# Designing a minibinder for a bacteriocin immunity protein

The target is a bacteriocin immunity protein from Enterococcaceae.

Target sequence: MLDQRERSAQKIIHDLFNDLEKSKDSSFKDIQDVLMKVYQKLDDPKIEQAPLVNRLVNYISFTAITKKLKFSSMQNEWIMELSTIGRKAGLNGVYRSDYGDKNQF

Starting binder: SEERRRRRLELYKRFQELAQRAQLILQKPEDDDIDELIEELEALYRELKEEEKLAEGEEKEELKQMIDRTEIIIKVLKRAREERKAQQ

All structures and binding effects here are computed rather than measured, and may be mistaken.

## The binder's first and third helices

Does E10P/I72F weaken the starting binder's binding?

Result: Yes, it is predicted to weaken it greatly. In the starting design, our reference until a candidate beats it, binder E10 rests against target L91 and binder I72 against target F62. The candidate has no reliable docked position. Proline may disrupt the first helix, or phenylalanine may crowd F62, but the effects cannot be separated.

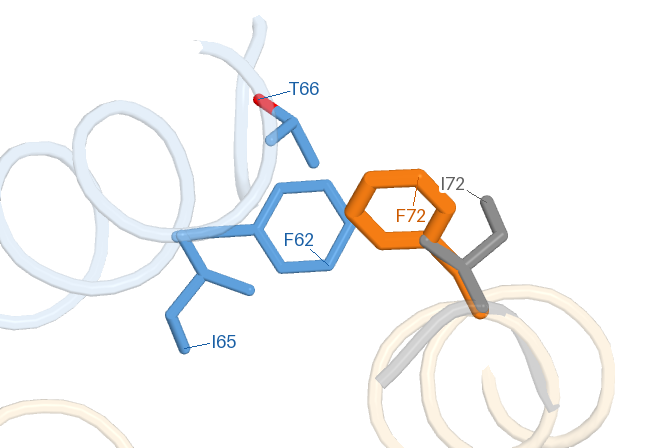
I72F overlaid on the earlier pose, with the old side chain gray, the new one orange, and target F62, I65 and T66 blue. The close-ups each come from a single predicted structure, whose polar contacts are dashed; the text counts only contacts that most of the models share.

How is binding affected by L26S/I73M?

Result: Very negatively, the prediction says. Binder L26 and I73 both lie against target I65, and I73 also meets target F62. The candidate cannot be placed with confidence. Small, polar serine plausibly uncovers this hydrophobic patch, while flexible methionine may fit it less snugly.

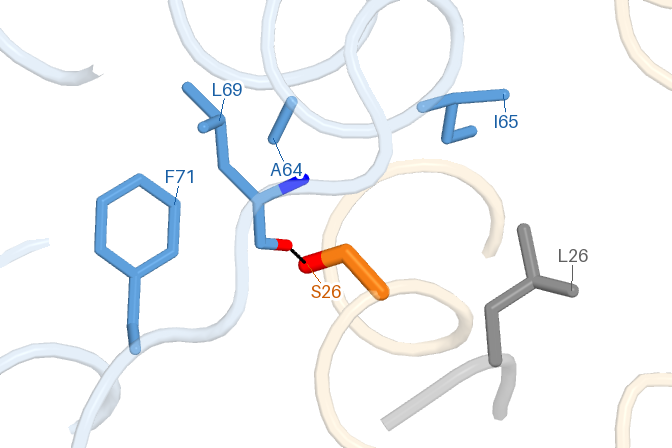
L26S with target A64, I65, L69 and F71.

How does A22K/Q27M perform against the reference?

Result: It is expected to underperform by a wide margin. Binder A22 only grazes target I65, while binder Q27 leans on target K70 and hydrogen-bonds to N76 and the F71 backbone. No dependable complex emerges. Lysine may be too large for its spot, and methionine cannot reproduce glutamine's hydrogen bonds.

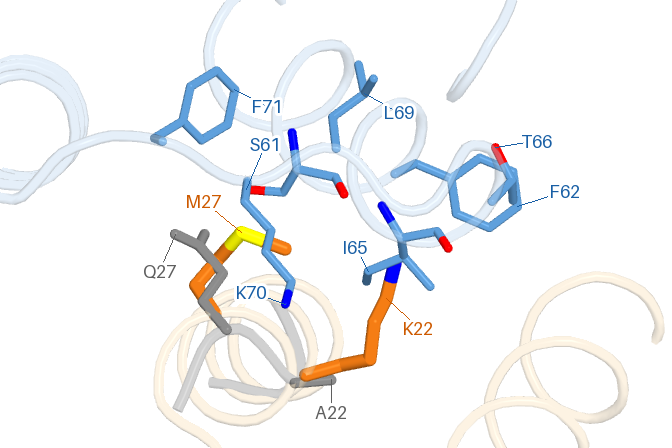
A22K/Q27M overlaid on the earlier pose, with target I65, K70 and F71.

Following F15I/Q16E, how does the binder compare with the reference?

Result: It is predicted to bind far worse. Binder F15 sits against target F62 and Y99, and binder Q16 touches target N58 and hydrogen-bonds to Y99. The candidate's placement is uncertain, so the lost ring and the added charge are both only possible causes.

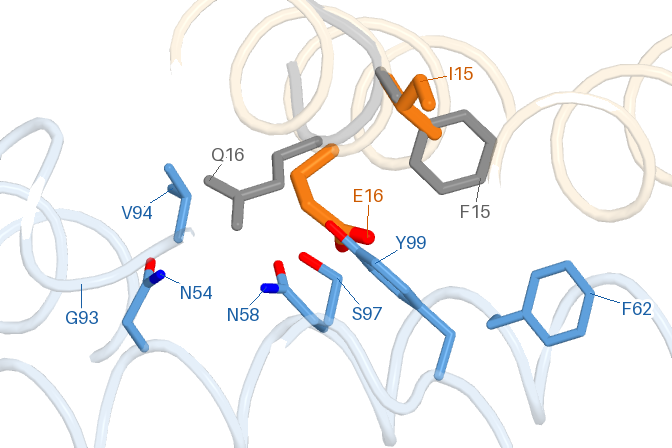
F15I/Q16E overlaid on the earlier pose, with target N58, F62 and Y99.

Suppose Q16H/Q27V/M66I/R69I were present. Would this be a poorer binder?

Result: Yes, a much poorer one in the prediction. In the reference, binder Q16, M66 and R69 surround target Y99, with R69 also bonding to the target's S97 backbone, and binder Q27 bonds to target F71 and N76. Replacing so many polar groups may be why the candidate finds no convincing fit.

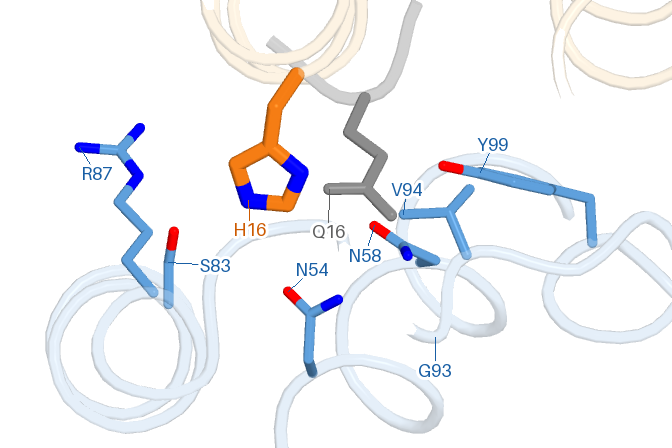
Q16H with target N54, N58 and Y99.

## Along the first helix

Does F15A/L24I weaken binding?

Result: No, predicted binding looks unaffected, and the reference stays. Binder A15 gives up the contacts with target F62 and Y99, while I24 touches target N76 as leucine does. Elsewhere, binder Q23 gains a hydrogen bond to target S61 and binder Q20 leaves target V57. The ring at position 15 appears dispensable here.

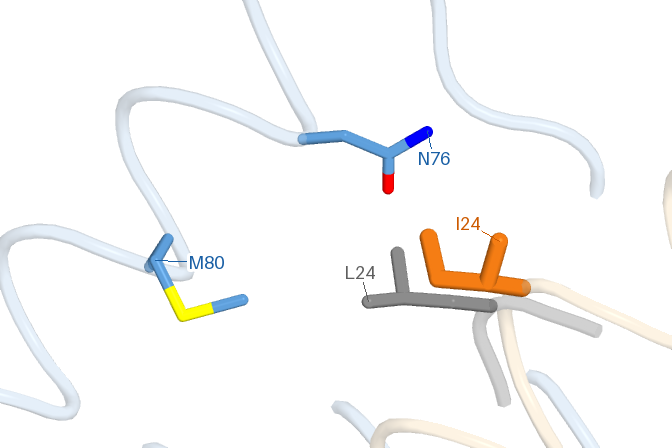
L24I with target N76 and M80.

How is binding affected by R5Y/Q20F?

Result: Positively, by prediction, and this candidate becomes the reference. Binder Q20 touches target V57 and hydrogen-bonds to S83, whereas F20 lies against I79 and M80, hydrophobic partners that suit an aromatic ring. Binder R5 has no lasting contact, but Y5 meets target L91 and bonds to its backbone. The binder also shifts, bringing its R8 and Y12 onto L91. Either change could supply the gain.

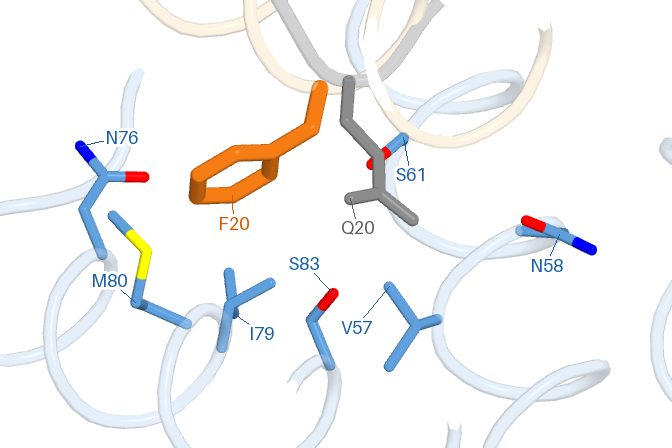
Q20F with target V57, I79, M80 and S83.

How does F15H/Q27M perform against this reference?

Result: It is expected to underperform. Binder H15 loses touch with target Y99. Binder M27 still reaches target K70 and F71, but without the hydrogen bonds to the F71 backbone and N76. Since an earlier candidate tolerates losing F15, those missing bonds are the likelier cause.

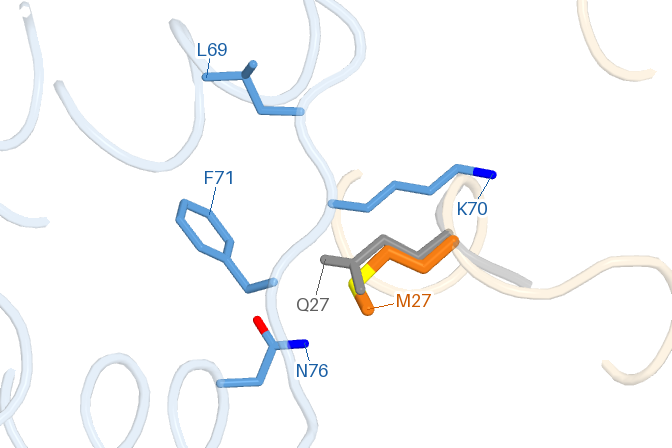
Q27M with target L69, K70, F71 and N76.

## Around target N54, F62 and R96

Following E62D/E83R, how does the binder compare with the reference?

Result: It is predicted to bind comparably, and neither change is kept. Binder D62 retains the contact with target R96 and adds a salt bridge to it. Binder position 83, which hardly reaches target K68 as glutamate, now puts a positive charge near that lysine. Attraction and repulsion may cancel, or both may matter little.

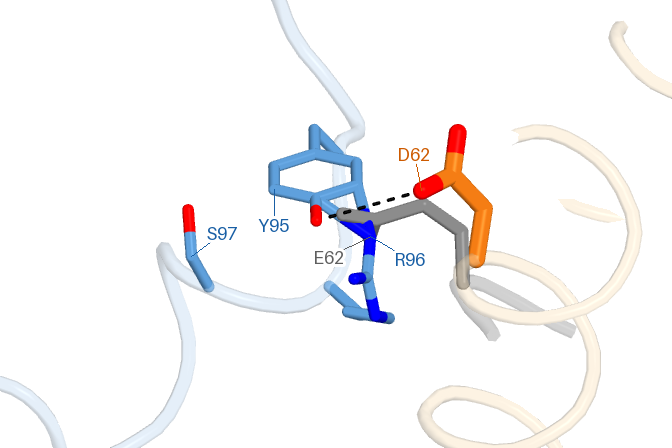
E62D with target Y95, R96 and S97.

Suppose Q16R/I72K were present. Would this be a poorer binder?

Result: Yes, a poorer one as modelled. Binder R16 keeps the hydrogen bond to target N54 and adds one to the G86 backbone, but leaves N58 and approaches the positively charged R87. Binder K72 sets a charged side chain against target F62 in place of a hydrophobic one. The binder shifts, and its Y5, R8 and Y12 lose interactions with target L91. Either new charge could be responsible.

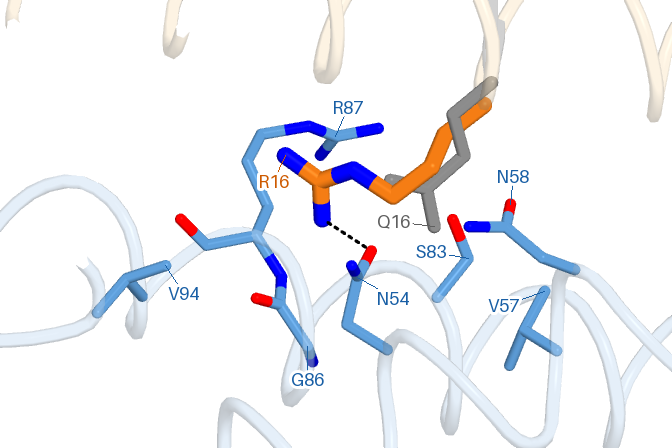
Q16R with target N54, G86 and R87.

Does Q16S/R69K weaken binding?

Result: No, it is predicted to strengthen it, and both changes enter the reference. Binder Q16 bonds to target N54 and merely touches N58, whereas S16 hydrogen-bonds to both. A short hydroxyl side chain may suit these amides well. Binder K69 keeps arginine's contact with target F62 but not Y99, and binder Y5 and K13 lose bonds to the backbone of target L91 and A89, respectively. Neither change is tested alone, so the credit belongs to the pair.

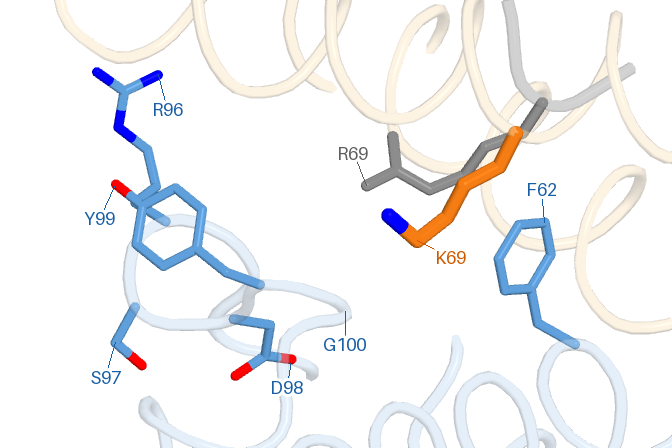
R69K with target F62, S97, D98 and Y99.

## The first helix and the target's L91 to Y95 stretch

How is binding affected by Y5W/R6K/F20Y/Q27K?

Result: Very negatively, according to the prediction. In the reference, binder Y5 bonds to the target's G93 backbone, R6 skims target L91, F20 covers target I79 and M80, and Q27 bonds to target F71 and N76. The candidate has no trustworthy placement. A hydroxyl on the hydrophobic patch or a lysine beside target K70 could each be costly.

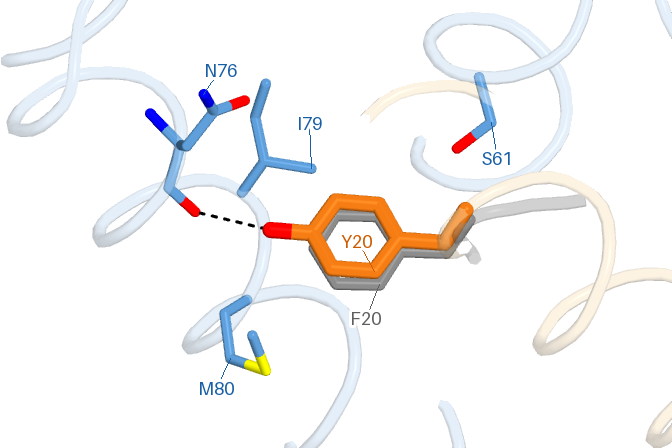
F20Y with target S61, N76, I79 and M80.

How does S16E/E58R perform against the reference?

Result: It is expected to underperform. Binder E16 keeps the bonds to target N54 and N58 and adds one to the Y95 backbone, while binder position 58 has no stable contact in either form. Farther along, binder Q23 loses its bond to target S61 and binder L24 leaves target N76. The contacts do not clearly explain the loss, although partly burying a charge may cost more than an extra bond repays.

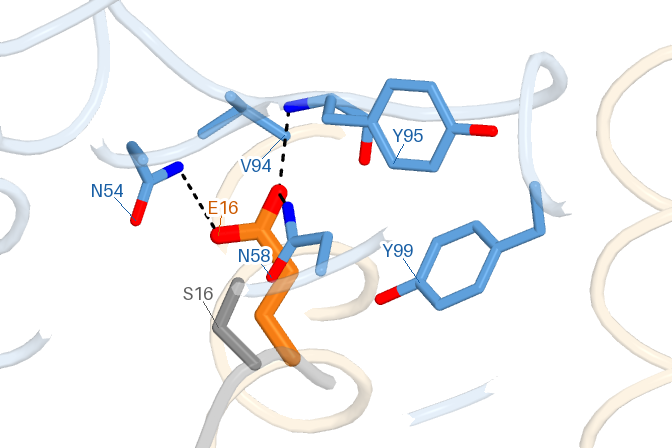
S16E with target N54, N58 and Y95.

Following Y5R/R8A, how does the binder compare with the reference?

Result: Its computed binding is comparable, so the reference stands. Binder position 5 trades its bond to the target's G93 backbone for contact with L91, and position 8 has no regular partner before or after. That arginine can return suggests F20 matters more than Y5, at least in the present design.

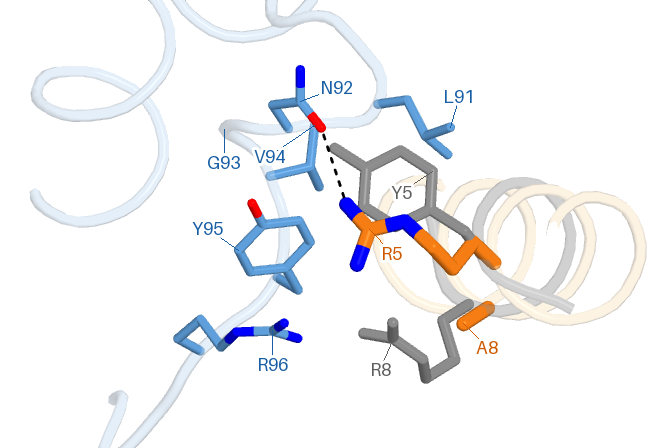
Y5R/R8A with target L91, G93 and Y95.

Suppose Y5W/Y12F were present. Would this be a poorer binder?

Result: No, it is predicted to be about as good, and the changes are not kept. Binder W5 rests on target L91 instead of bonding to G93, and binder F12 keeps target Y95 while adding V94. Tryptophan's acceptability here suggests that the large loss with Y5W/R6K/F20Y/Q27K comes from its companions.

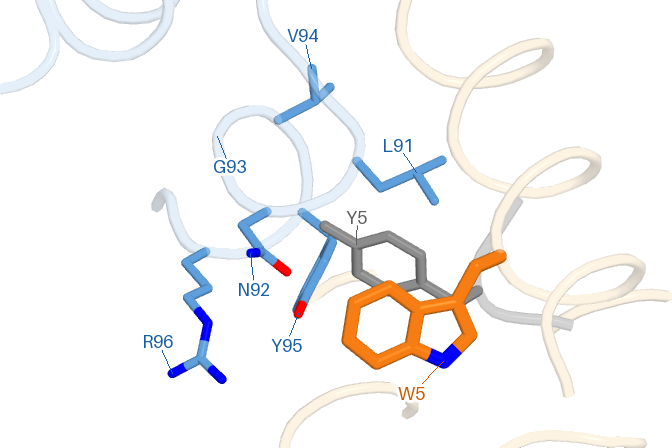
Y5W with target L91, G93, V94 and Y95.

## The target helix bearing S61, F62 and I65

Does L26I/I72Q weaken binding?

Result: Yes, in the prediction it does. Binder I26 loses leucine's contact with target I65, perhaps because it branches closer to the backbone. Binder Q72 still meets target F62 but offers the ring a more polar partner. Either could hurt, even though binder Q23 picks up contact with I65.

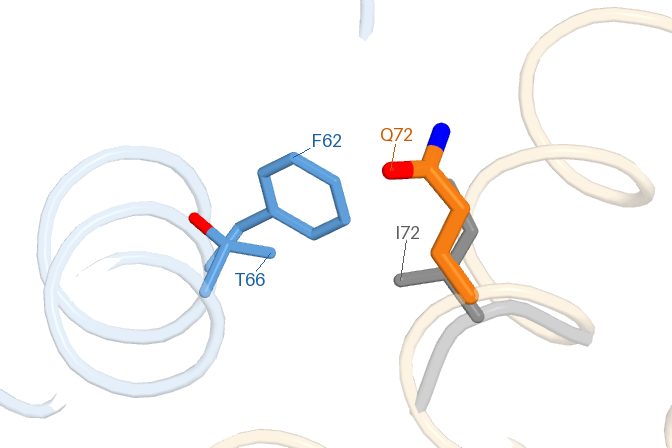
I72Q with target F62 and T66.

How is binding affected by Y12A/K13Q/A19L/Q23F?

Result: Positively, as computed, and the candidate becomes the reference. Binder A19 scarcely reaches the target, whereas L19 nestles against N58, S61 and F62. Binder F23 gives up glutamine's hydrogen bonds to target S61 and N76, but spreads across S61, A64, I65, F71 and I79. Binder position 12 moves from target Y95 to V94, Q13 settles against target L91 and V94, and F20 gains target V57 and S83. Fuller hydrophobic packing plausibly drives the gain, though no change is isolated.

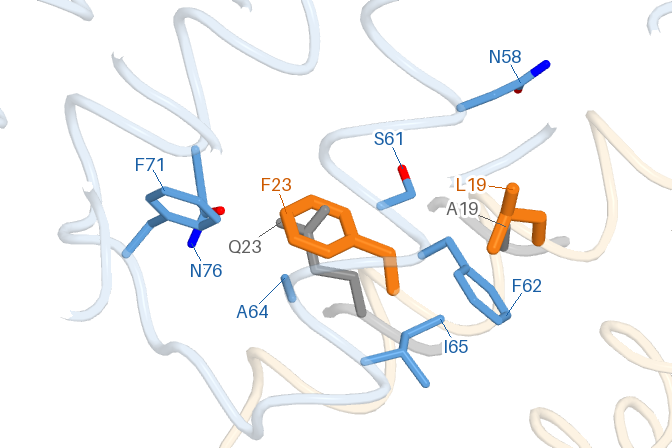
A19L/Q23F with target N58, S61, F62, I65 and F71.

## The whole interface

The best design carries R5Y/Y12A/K13Q/Q16S/A19L/Q20F/Q23F/R69K and is predicted to bind far better than the start, with a confidently modelled interface.

Final binder: SEERYRRRLELAQRFSELLFRAFLILQKPEDDDIDELIEELEALYRELKEEEKLAEGEEKEELKQMIDKTEIIIKVLKRAREERKAQQ

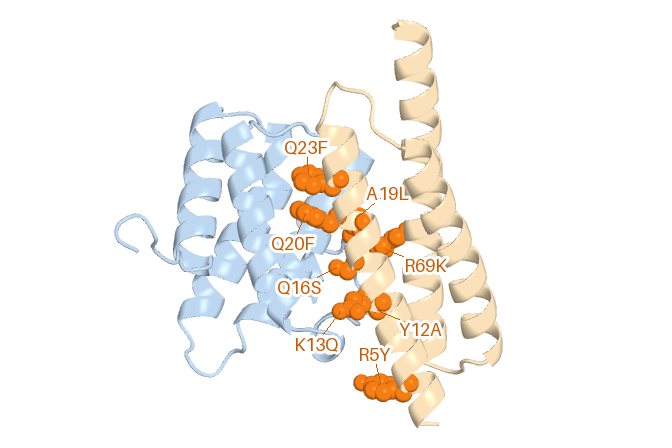
The final complex, with the target pale blue, the binder pale orange and side chains that differ from the start as orange spheres.

The predictions favor a hydrophobic center on the binder's first helix: leucine at 19 against target F62, and phenylalanines at 20 and 23 over target V57, I65, F71, I79 and M80. Binder L26, I72, I73 and V76 extend this cover over target F62 and I65. Neutral hydrogen-bonding residues are favored on either side, with serine at 16 facing target N58 and glutamine at 27 meeting target N76 and the L69 and F71 backbone. Binder positions 5, 8, 12 and 15 appear more forgiving.

The predictions disfavor candidates that replace binder Q27 or L26, put a charge at 16, swap I72 for an aromatic or polar residue, or place proline in the first helix. Because every candidate combines changes, each of these preferences is an inference.